Nanobody mutations against a DUF2019 domain-containing protein

The site on this DUF2019 domain-containing protein from Marmoricola sp. OAE513 mixes aromatic and aliphatic side chains with polar groups, spread over helices and loops. A binder has to cover the greasy patches while finding partners for the polar atoms it takes out of water. All structures and binding effects described here are computed, not measured.

Target sequence: MNADVERTLARYRDKAEAHAPLTTDHVRKANRLFKAMHQLAKELRSTEEGRAALLTMLDHPLPGVRMNAAAECLPFAPDAAVPVIEAIEQLGVFESLSAKYTLIGYRNGTLNMDW

Starting nanobody: QVQLVESGGGPVEAGGSLRLSCAASGRLSSNTALAWFRQAPGKEREFLSVLLWSEGDASIADSVKGRFTMSRDPAKITVYLQMNGLKPEDTAVYYCAAQFLDTGYGLPARLILRDWGQGTQVTVSS

A model of the two together, with the target as the first chain:
Amino acid sequence: MNADVERTLARYRDKAEAHAPLTTDHVRKANRLFKAMHQLAKELRSTEEGRAALLTMLDHPLPGVRMNAAAECLPFAPDAAVPVIEAIEQLGVFESLSAKYTLIGYRNGTLNMDW
Amino acid sequence: QVQLVESGGGPVEAGGSLRLSCAASGRLSSNTALAWFRQAPGKEREFLSVLLWSEGDASIADSVKGRFTMSRDPAKITVYLQMNGLKPEDTAVYYCAAQFLDTGYGLPARLILRDWGQGTQVTVSS
């Protein structure tokens, strides 16, 4: 794996892991991390190697990390991403409502991951 | 901004039940989600449940599924947390929160925290 891709994935992973527990009471920090994660994910999605690297995050143990990574994979790998999001919808976790409405937006064509 | 007032807390014996209420001031938008959290002494706040106001669709945390349920009364602009089979481990301050569910003008759906209530104490004796 390209060293730049490895470094970008590590930065994405670290921020996603920091973001996942901030579901409740660190809104400014959570929003900063969310934006930073998205920019790193867009960078990863720009190459085949980066897309493969991002796909490795779909197996992460934290549902918040899986949910974010799966949403970022929808533009290029929906066959891998959709089942992950569907499983989160069924888990009864904080992310379950977001999982439901992200899939609705994906399926009806309103989801924009290039923001 | 939405003002939130929790009530219904108090002491209860293990195995008992309580119903918490969270009354919201003013009109709620279709994208408002109301959520329950709790915080035990020395611990981080724990997500319990969330309900989208427009649809009544609730997500309940696995740790309390089967014991806790969330519901709403649109006429009273109020959500409830019904807590059954209470255990000493459920002792905490319970908070209501208003969140915005951003559902689709080009962004992934996510909950954006906006407002907290003051909390209501639940104390479960053994």

Numbering is sequential along each chain and follows no antibody scheme. Mutated residues belong to the binder, and the residues they touch belong to the target. Each trial is built on and compared with the working design, the best so far.

Trial 1. Asparagine goes in place of Tyr105, a CDR3 residue with no stable hold on the target. The modelled interaction gets stronger, and this becomes the working design. Asn105 has no stable partner either, so contacts do not explain the gain.

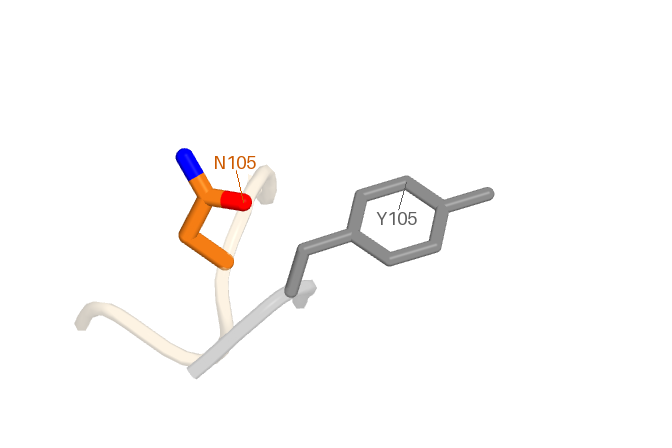
Asparagine in place of Tyr105, with no target residue near enough to draw; close-ups show old side chains in gray, new ones in orange and target residues in blue. In every panel, a dashed line is a polar contact in that particular model; only those that persist from model to model count as bonds in the text.

Trial 2. Tyrosine goes in place of CDR2 Glu55, and asparagine in place of CDR3 Pro108. The glutamate forms a salt bridge with Lys100 and a hydrogen bond to Tyr101, while the proline rests against target Leu111 and Met113. The predicted effect is strongly negative, and both are dropped. The variant cannot be placed reliably. Losing a charge pair or a nonpolar contact could hurt, but the two are not separated.

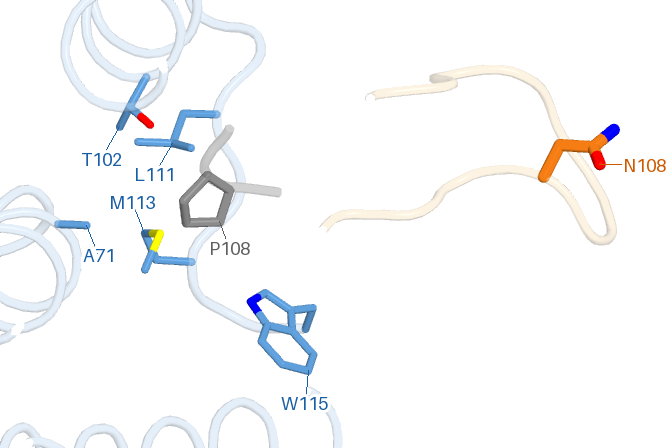
Asparagine in place of Pro108, overlaid on the earlier pose, near target Ala71, Thr102, Leu111, Met113 and Trp115.

Trial 3. Leucine goes in place of CDR3 Gly106, whose backbone hydrogen-bonds to that of Asn112. The result is a far poorer predicted binder and is discarded. Its position on the target is uncertain; the loop, as it stands here, may accommodate leucine badly.

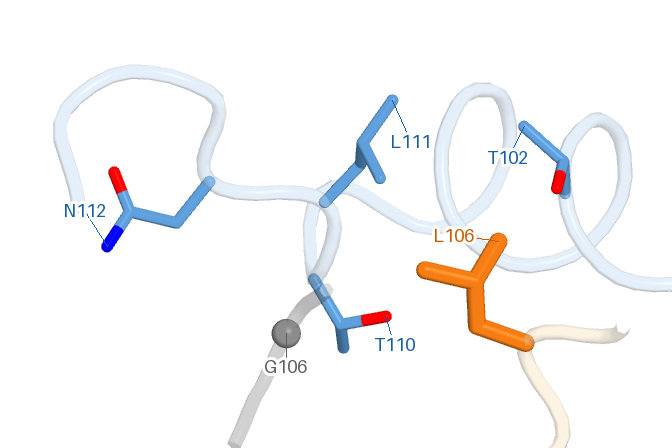
Leucine in place of Gly106, overlaid on the earlier pose, near target Thr102, Thr110, Leu111 and Asn112.

Trial 4. Glycine goes in place of CDR3 Thr103, which only grazes Tyr101. The variant underperforms in silico, so threonine stays. No dependable pose emerges. So light a contact explains little, and glycine may instead make the loop too flexible.

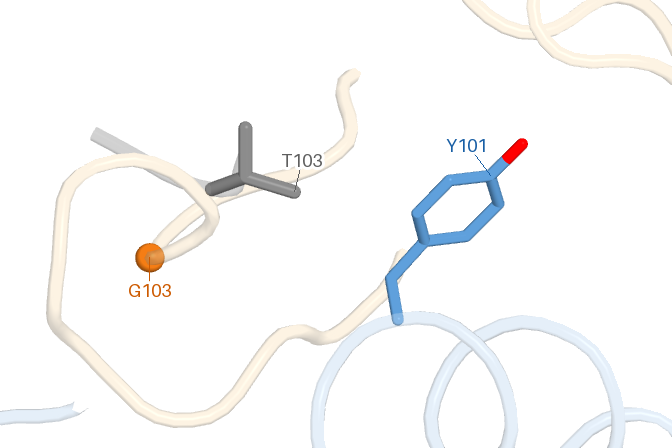
Glycine in place of Thr103, beside target Tyr101.

Trial 5. Valine goes in place of CDR2 Leu52, which lies against Tyr101. The modelled interaction gets weaker, and leucine is retained. The binding geometry is again in doubt, but valine, one carbon shorter, may not reach the aromatic ring.

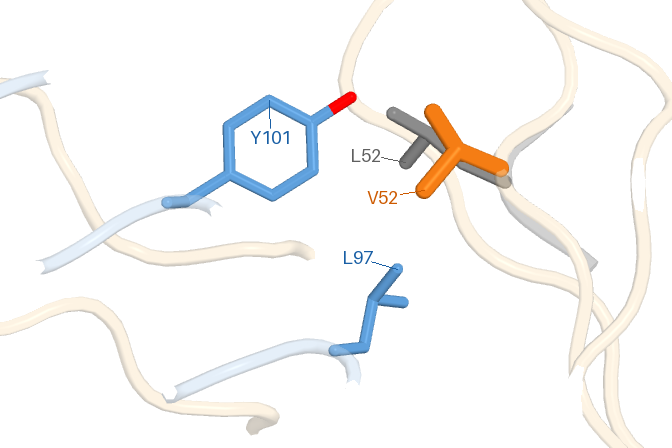
Valine in place of Leu52, near target Leu97 and Tyr101.

Trial 6. CDR3 takes glycine in place of Leu107, which contacts Trp115, and arginine in place of Pro108, which contacts target Leu111 and Met113. The predicted effect is strongly positive, and both mutations enter the working design.

Gly107 just brushes target Thr102 and Leu111, while Arg108 spreads across Phe34, Met67, Ala71 and Met113. Binder Asn105 now meets Phe34 and Trp115, with a backbone hydrogen bond to the latter, although binder Glu55 loses its two polar links. Removing leucine may give the long arginine chain room to settle on the nonpolar surface, but neither mutation can be credited alone.

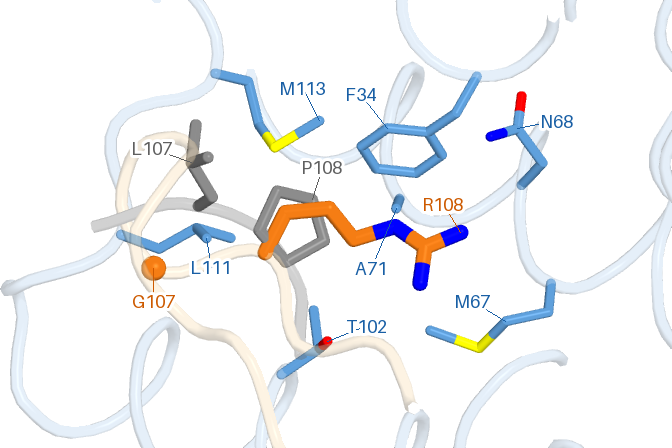
Glycine in place of Leu107 and arginine in place of Pro108, with target Phe34, Met67, Ala71, Leu111 and Met113.

Trial 7. Tyrosine goes in place of CDR3 Gln99, which has only glancing contact with Thr23 and Phe94. This is a better predicted binder and becomes the working design. Tyr99 packs against Thr24 and Phe94 and hydrogen-bonds to the Thr24 backbone, so a ring with a polar tip seems to suit this spot. Binder Glu55 regains its links and binder Ile112 reaches Val27, while binder Leu113 and Trp116 leave Thr24.

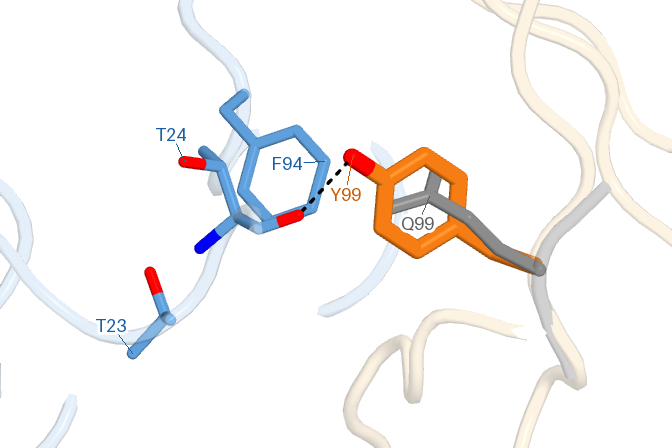
Tyrosine in place of Gln99, with target Thr23, Thr24 and Phe94.

Trial 8. Valine goes in place of Tyr99, the residue spanning Thr24 and Phe94. The modelled interaction gets weaker, so tyrosine remains. Val99 hardly reaches Phe94 and offers no side-chain hydrogen bond, which probably accounts for the loss. Binder Asp57 takes over from Glu55 at target Lys100 and Tyr101.

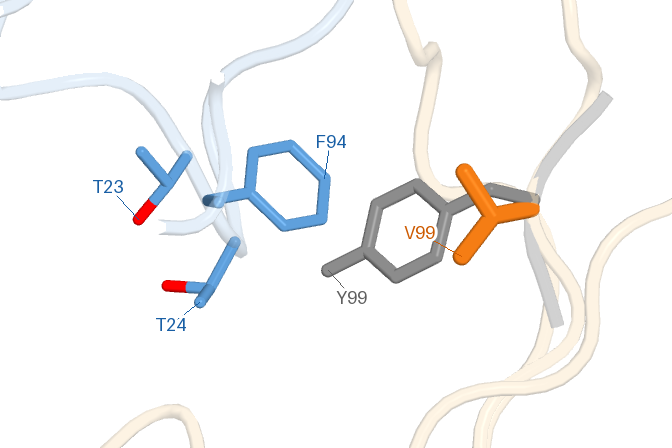
Valine in place of Tyr99, with target Thr23, Thr24 and Phe94.

Trial 9. CDR3 takes lysine in place of Arg110 and valine in place of Leu113. The arginine hydrogen-bonds to Asn31 and lies on Phe34, and the leucine touches Asp25. Predicted binding is about the same, and neither is adopted. Lys110 keeps both contacts, Val113 touches Asp25 and Val27, and binder Trp116 gains a hydrogen bond to Asp25. These similar side chains appear to do the same jobs.

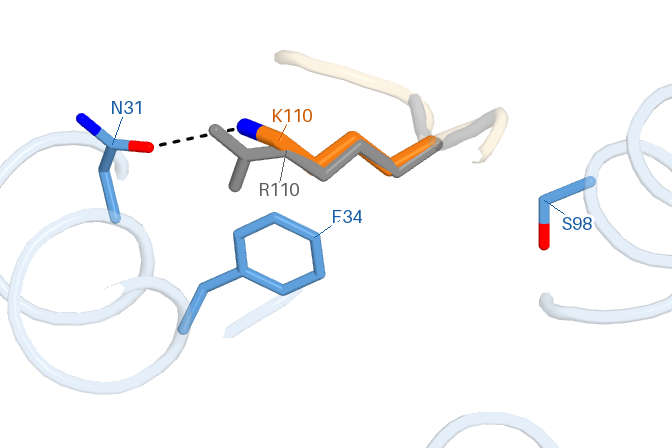
Lysine in place of Arg110, with target Asn31, Phe34 and Ser98.

Trial 10. Leucine goes in place of Tyr99, which engages Thr24 and Phe94, and valine in place of CDR3 Leu111, which covers Phe94 and Leu97. The pair underperforms badly in silico and is rejected. Leu99 keeps Phe94 but loses Thr24. Val111 keeps both partners and adds a backbone hydrogen bond to Ser98. The missing tyrosine is a likely cause, though the smaller valine may contribute.

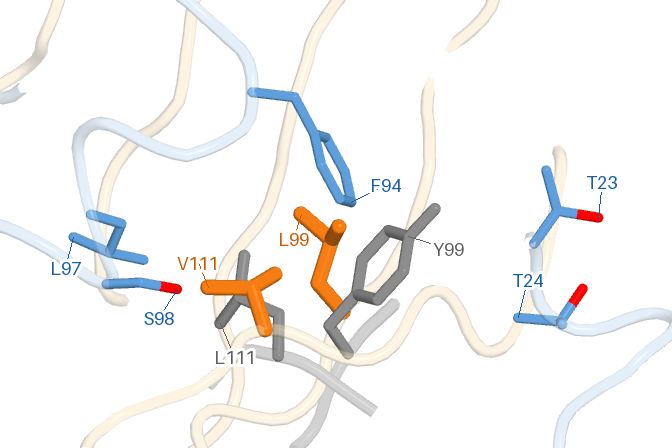
Leucine in place of Tyr99 and valine in place of Leu111, with target Thr23, Thr24, Phe94, Leu97 and Ser98.

Trial 11. Leucine in place of Tyr99, the partner of Thr24 and Phe94, is now combined with glycine in place of CDR3 Ala109. The alanine nestles against Ser98 and Tyr101 and makes a backbone hydrogen bond to Thr102. The modelled interaction gets much weaker, and neither is kept. Leu99 again holds only Phe94, and Gly109 retains only the hydrogen bond. Both mutations remove packing, so either could be responsible.

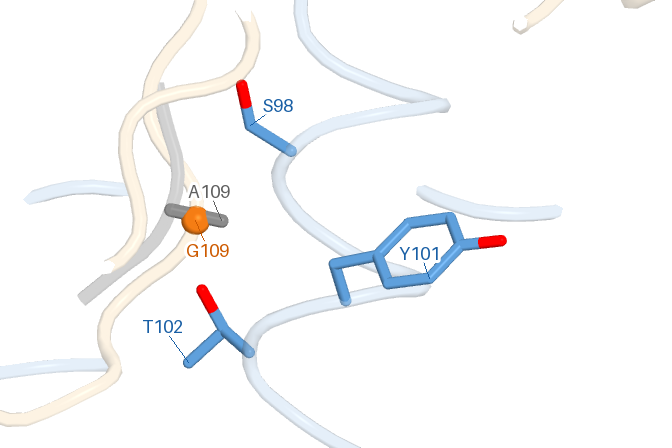
Glycine in place of Ala109, with target Ser98, Tyr101 and Thr102.

Trial 12. Phenylalanine goes in place of Asn105, which touches Phe34 and Trp115, and tryptophan in place of Arg108, which lies over Phe34, Met67, Ala71 and Met113. The predicted effect is neutral, leaving the working design unchanged. Phe105 adds Lys35. Trp108 gives up Met67 but adds Asn68, Glu72, Thr102 and Trp115, while binder Ala109 loses Ser98. This region seems to accept large rings without rewarding the extra coverage.

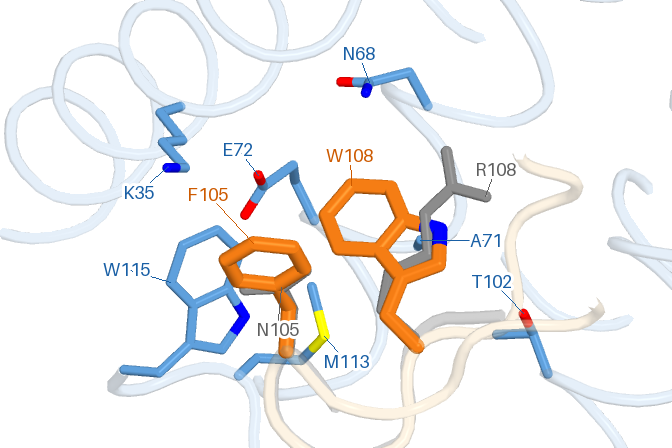
Phenylalanine in place of Asn105 and tryptophan in place of Arg108, with target Lys35, Asn68, Ala71, Glu72, Met113 and Trp115.

Trial 13. Methionine goes in place of CDR2 Leu51, which skims Leu97, and tyrosine in place of Gly106, the backbone partner of Asn112. The variant performs comparably in silico and is not carried forward. Met51 stays marginal. Tyr106 packs on Phe34 and Trp115, with a backbone hydrogen bond to Trp115, while binder Asn105 and Gly107 take over bonding to Asn112. Unlike in trial 3, bulk at 106 is tolerated, perhaps because the loop now carries Gly107 and Arg108.

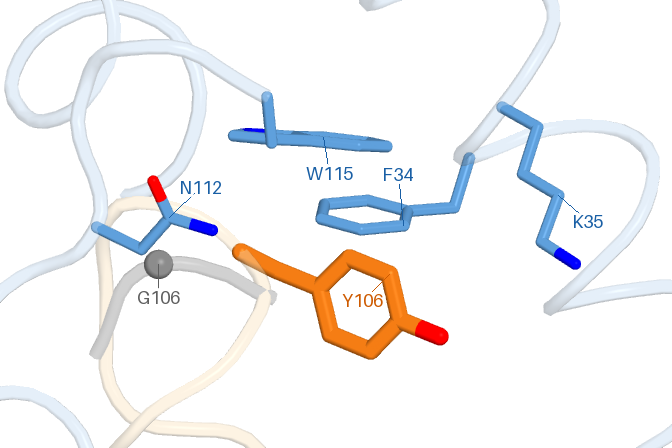
Tyrosine in place of Gly106, with target Phe34, Lys35, Asn112 and Trp115.

Trial 14. Arginine goes in place of binder Leu111, which sits on Phe94 and Leu97. The result is a much poorer predicted binder, and leucine stays. The nanobody shifts, leaving Arg111 in faint contact with Asn31. The binder also loses the Glu55 salt bridge and the hydrogen bonds from Tyr99 and Gly106. Burying a charge on this greasy patch is probably too costly.

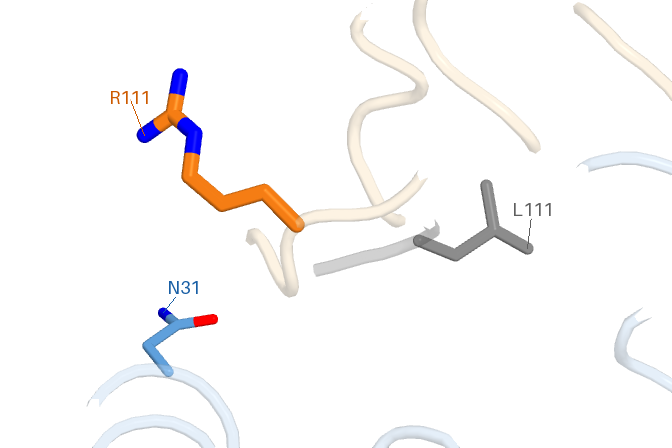
Arginine in place of Leu111, with the old binder overlaid on the new pose, near target Asn31.

Trial 15. Aspartate goes in place of Tyr99, the ring against Thr24 and Phe94. The predicted effect is negative, and the mutation is set aside. Asp99 finds no lasting partner, while binder Leu113 moves onto Thr23 and Phe94. A short, charged side chain presumably can neither cover Phe94 nor reach the Thr24 backbone.

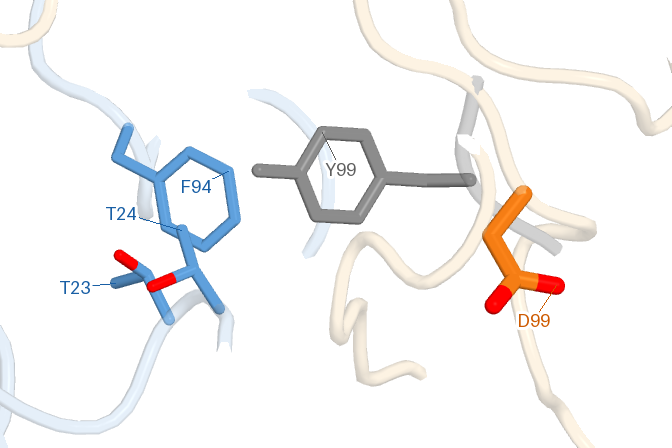
Aspartate in place of Tyr99, with target Thr23, Thr24 and Phe94.

Trial 16. Arginine goes in place of Gly106, which pairs with the Asn112 backbone. The modelled interaction holds level, so glycine is kept. Arg106 lies against Trp115 and bonds to it through the backbone, while binder Gly107 picks up Asn112. As in trial 13, the loop appears to trade one arrangement for an equivalent one.

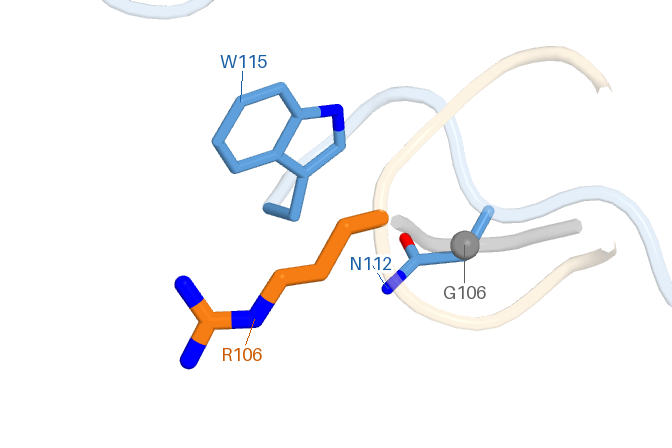
Arginine in place of Gly106, with target Asn112 and Trp115.

Trial 17. Serine goes in place of Asn105, which packs on Phe34 and Trp115 and has a backbone hydrogen bond to Trp115. Predicted binding changes little, and the working design stands. Ser105 makes no persistent contact, and binder Gly106 switches its hydrogen bond from Asn112 to Trp115. The asparagine's packing therefore looks dispensable.

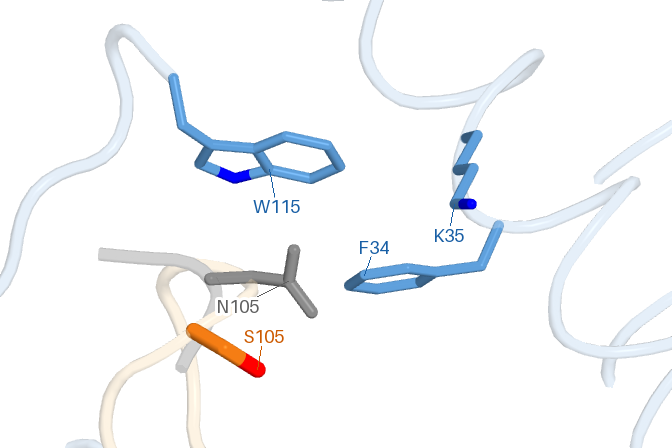
Serine in place of Asn105, with target Phe34, Lys35 and Trp115.

Trial 18. Arginine goes in place of Gly107, which lightly touches target Thr102 and Leu111. The variant is on a par with the working design in silico and is not taken up. Arg107 rests on Trp115, while binder Ile112 loses Val27. Glycine thus seems unnecessary here, hinting that trial 6 does more than make room.

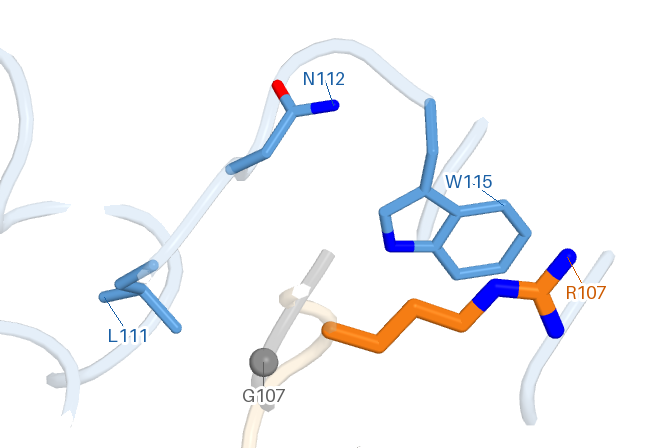
Arginine in place of Gly107, with target Leu111, Asn112 and Trp115.

The best design overall comes from trial 7 and carries Tyr99, Asn105, Gly107 and Arg108. It is a far better predicted binder than the starting nanobody, and its interface is modelled with confidence.

Final sequence: QVQLVESGGGPVEAGGSLRLSCAASGRLSSNTALAWFRQAPGKEREFLSVLLWSEGDASIADSVKGRFTMSRDPAKITVYLQMNGLKPEDTAVYYCAAYFLDTGNGGRARLILRDWGQGTQVTVSS

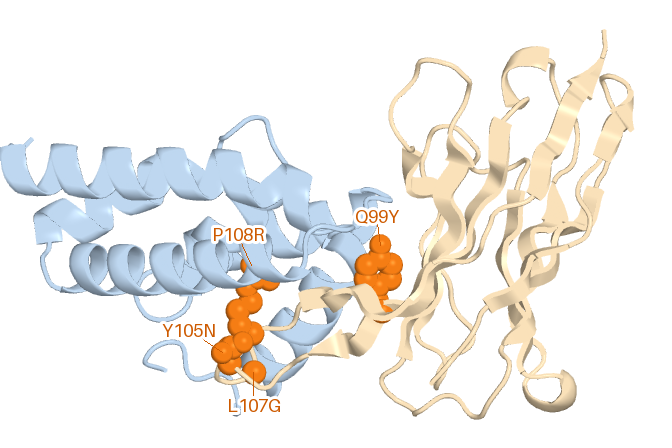
The whole final complex, with the target in pale blue, the binder in pale orange and side chains that differ from the start as orange spheres.

The predictions favor nonpolar cover over target Phe94 and Leu97, supplied by binder Leu111 with framework Phe37 and Phe47 and CDR2 Val50. At binder position 99 they favor tyrosine, which both packs on Phe94 and bonds to the target's Thr24 backbone. Binder 108 appears to want a long or broad side chain across target Phe34, Ala71 and Met113, and binder 110 a long hydrogen-bond donor for target Asn31. Around target Tyr101, the predictions support keeping binder Leu52 and Thr103 and, less directly, Glu55 and Ala109.

Binder positions 105 to 107 accept varied side chains in the final loop, which keeps a backbone hydrogen bond to target Asn112 or Trp115, but added bulk brings no predicted gain. The changes to avoid are arginine at binder 111, short or purely aliphatic residues at 99, trimming 52 or 103 and, at least in the earlier loop, leucine at 106.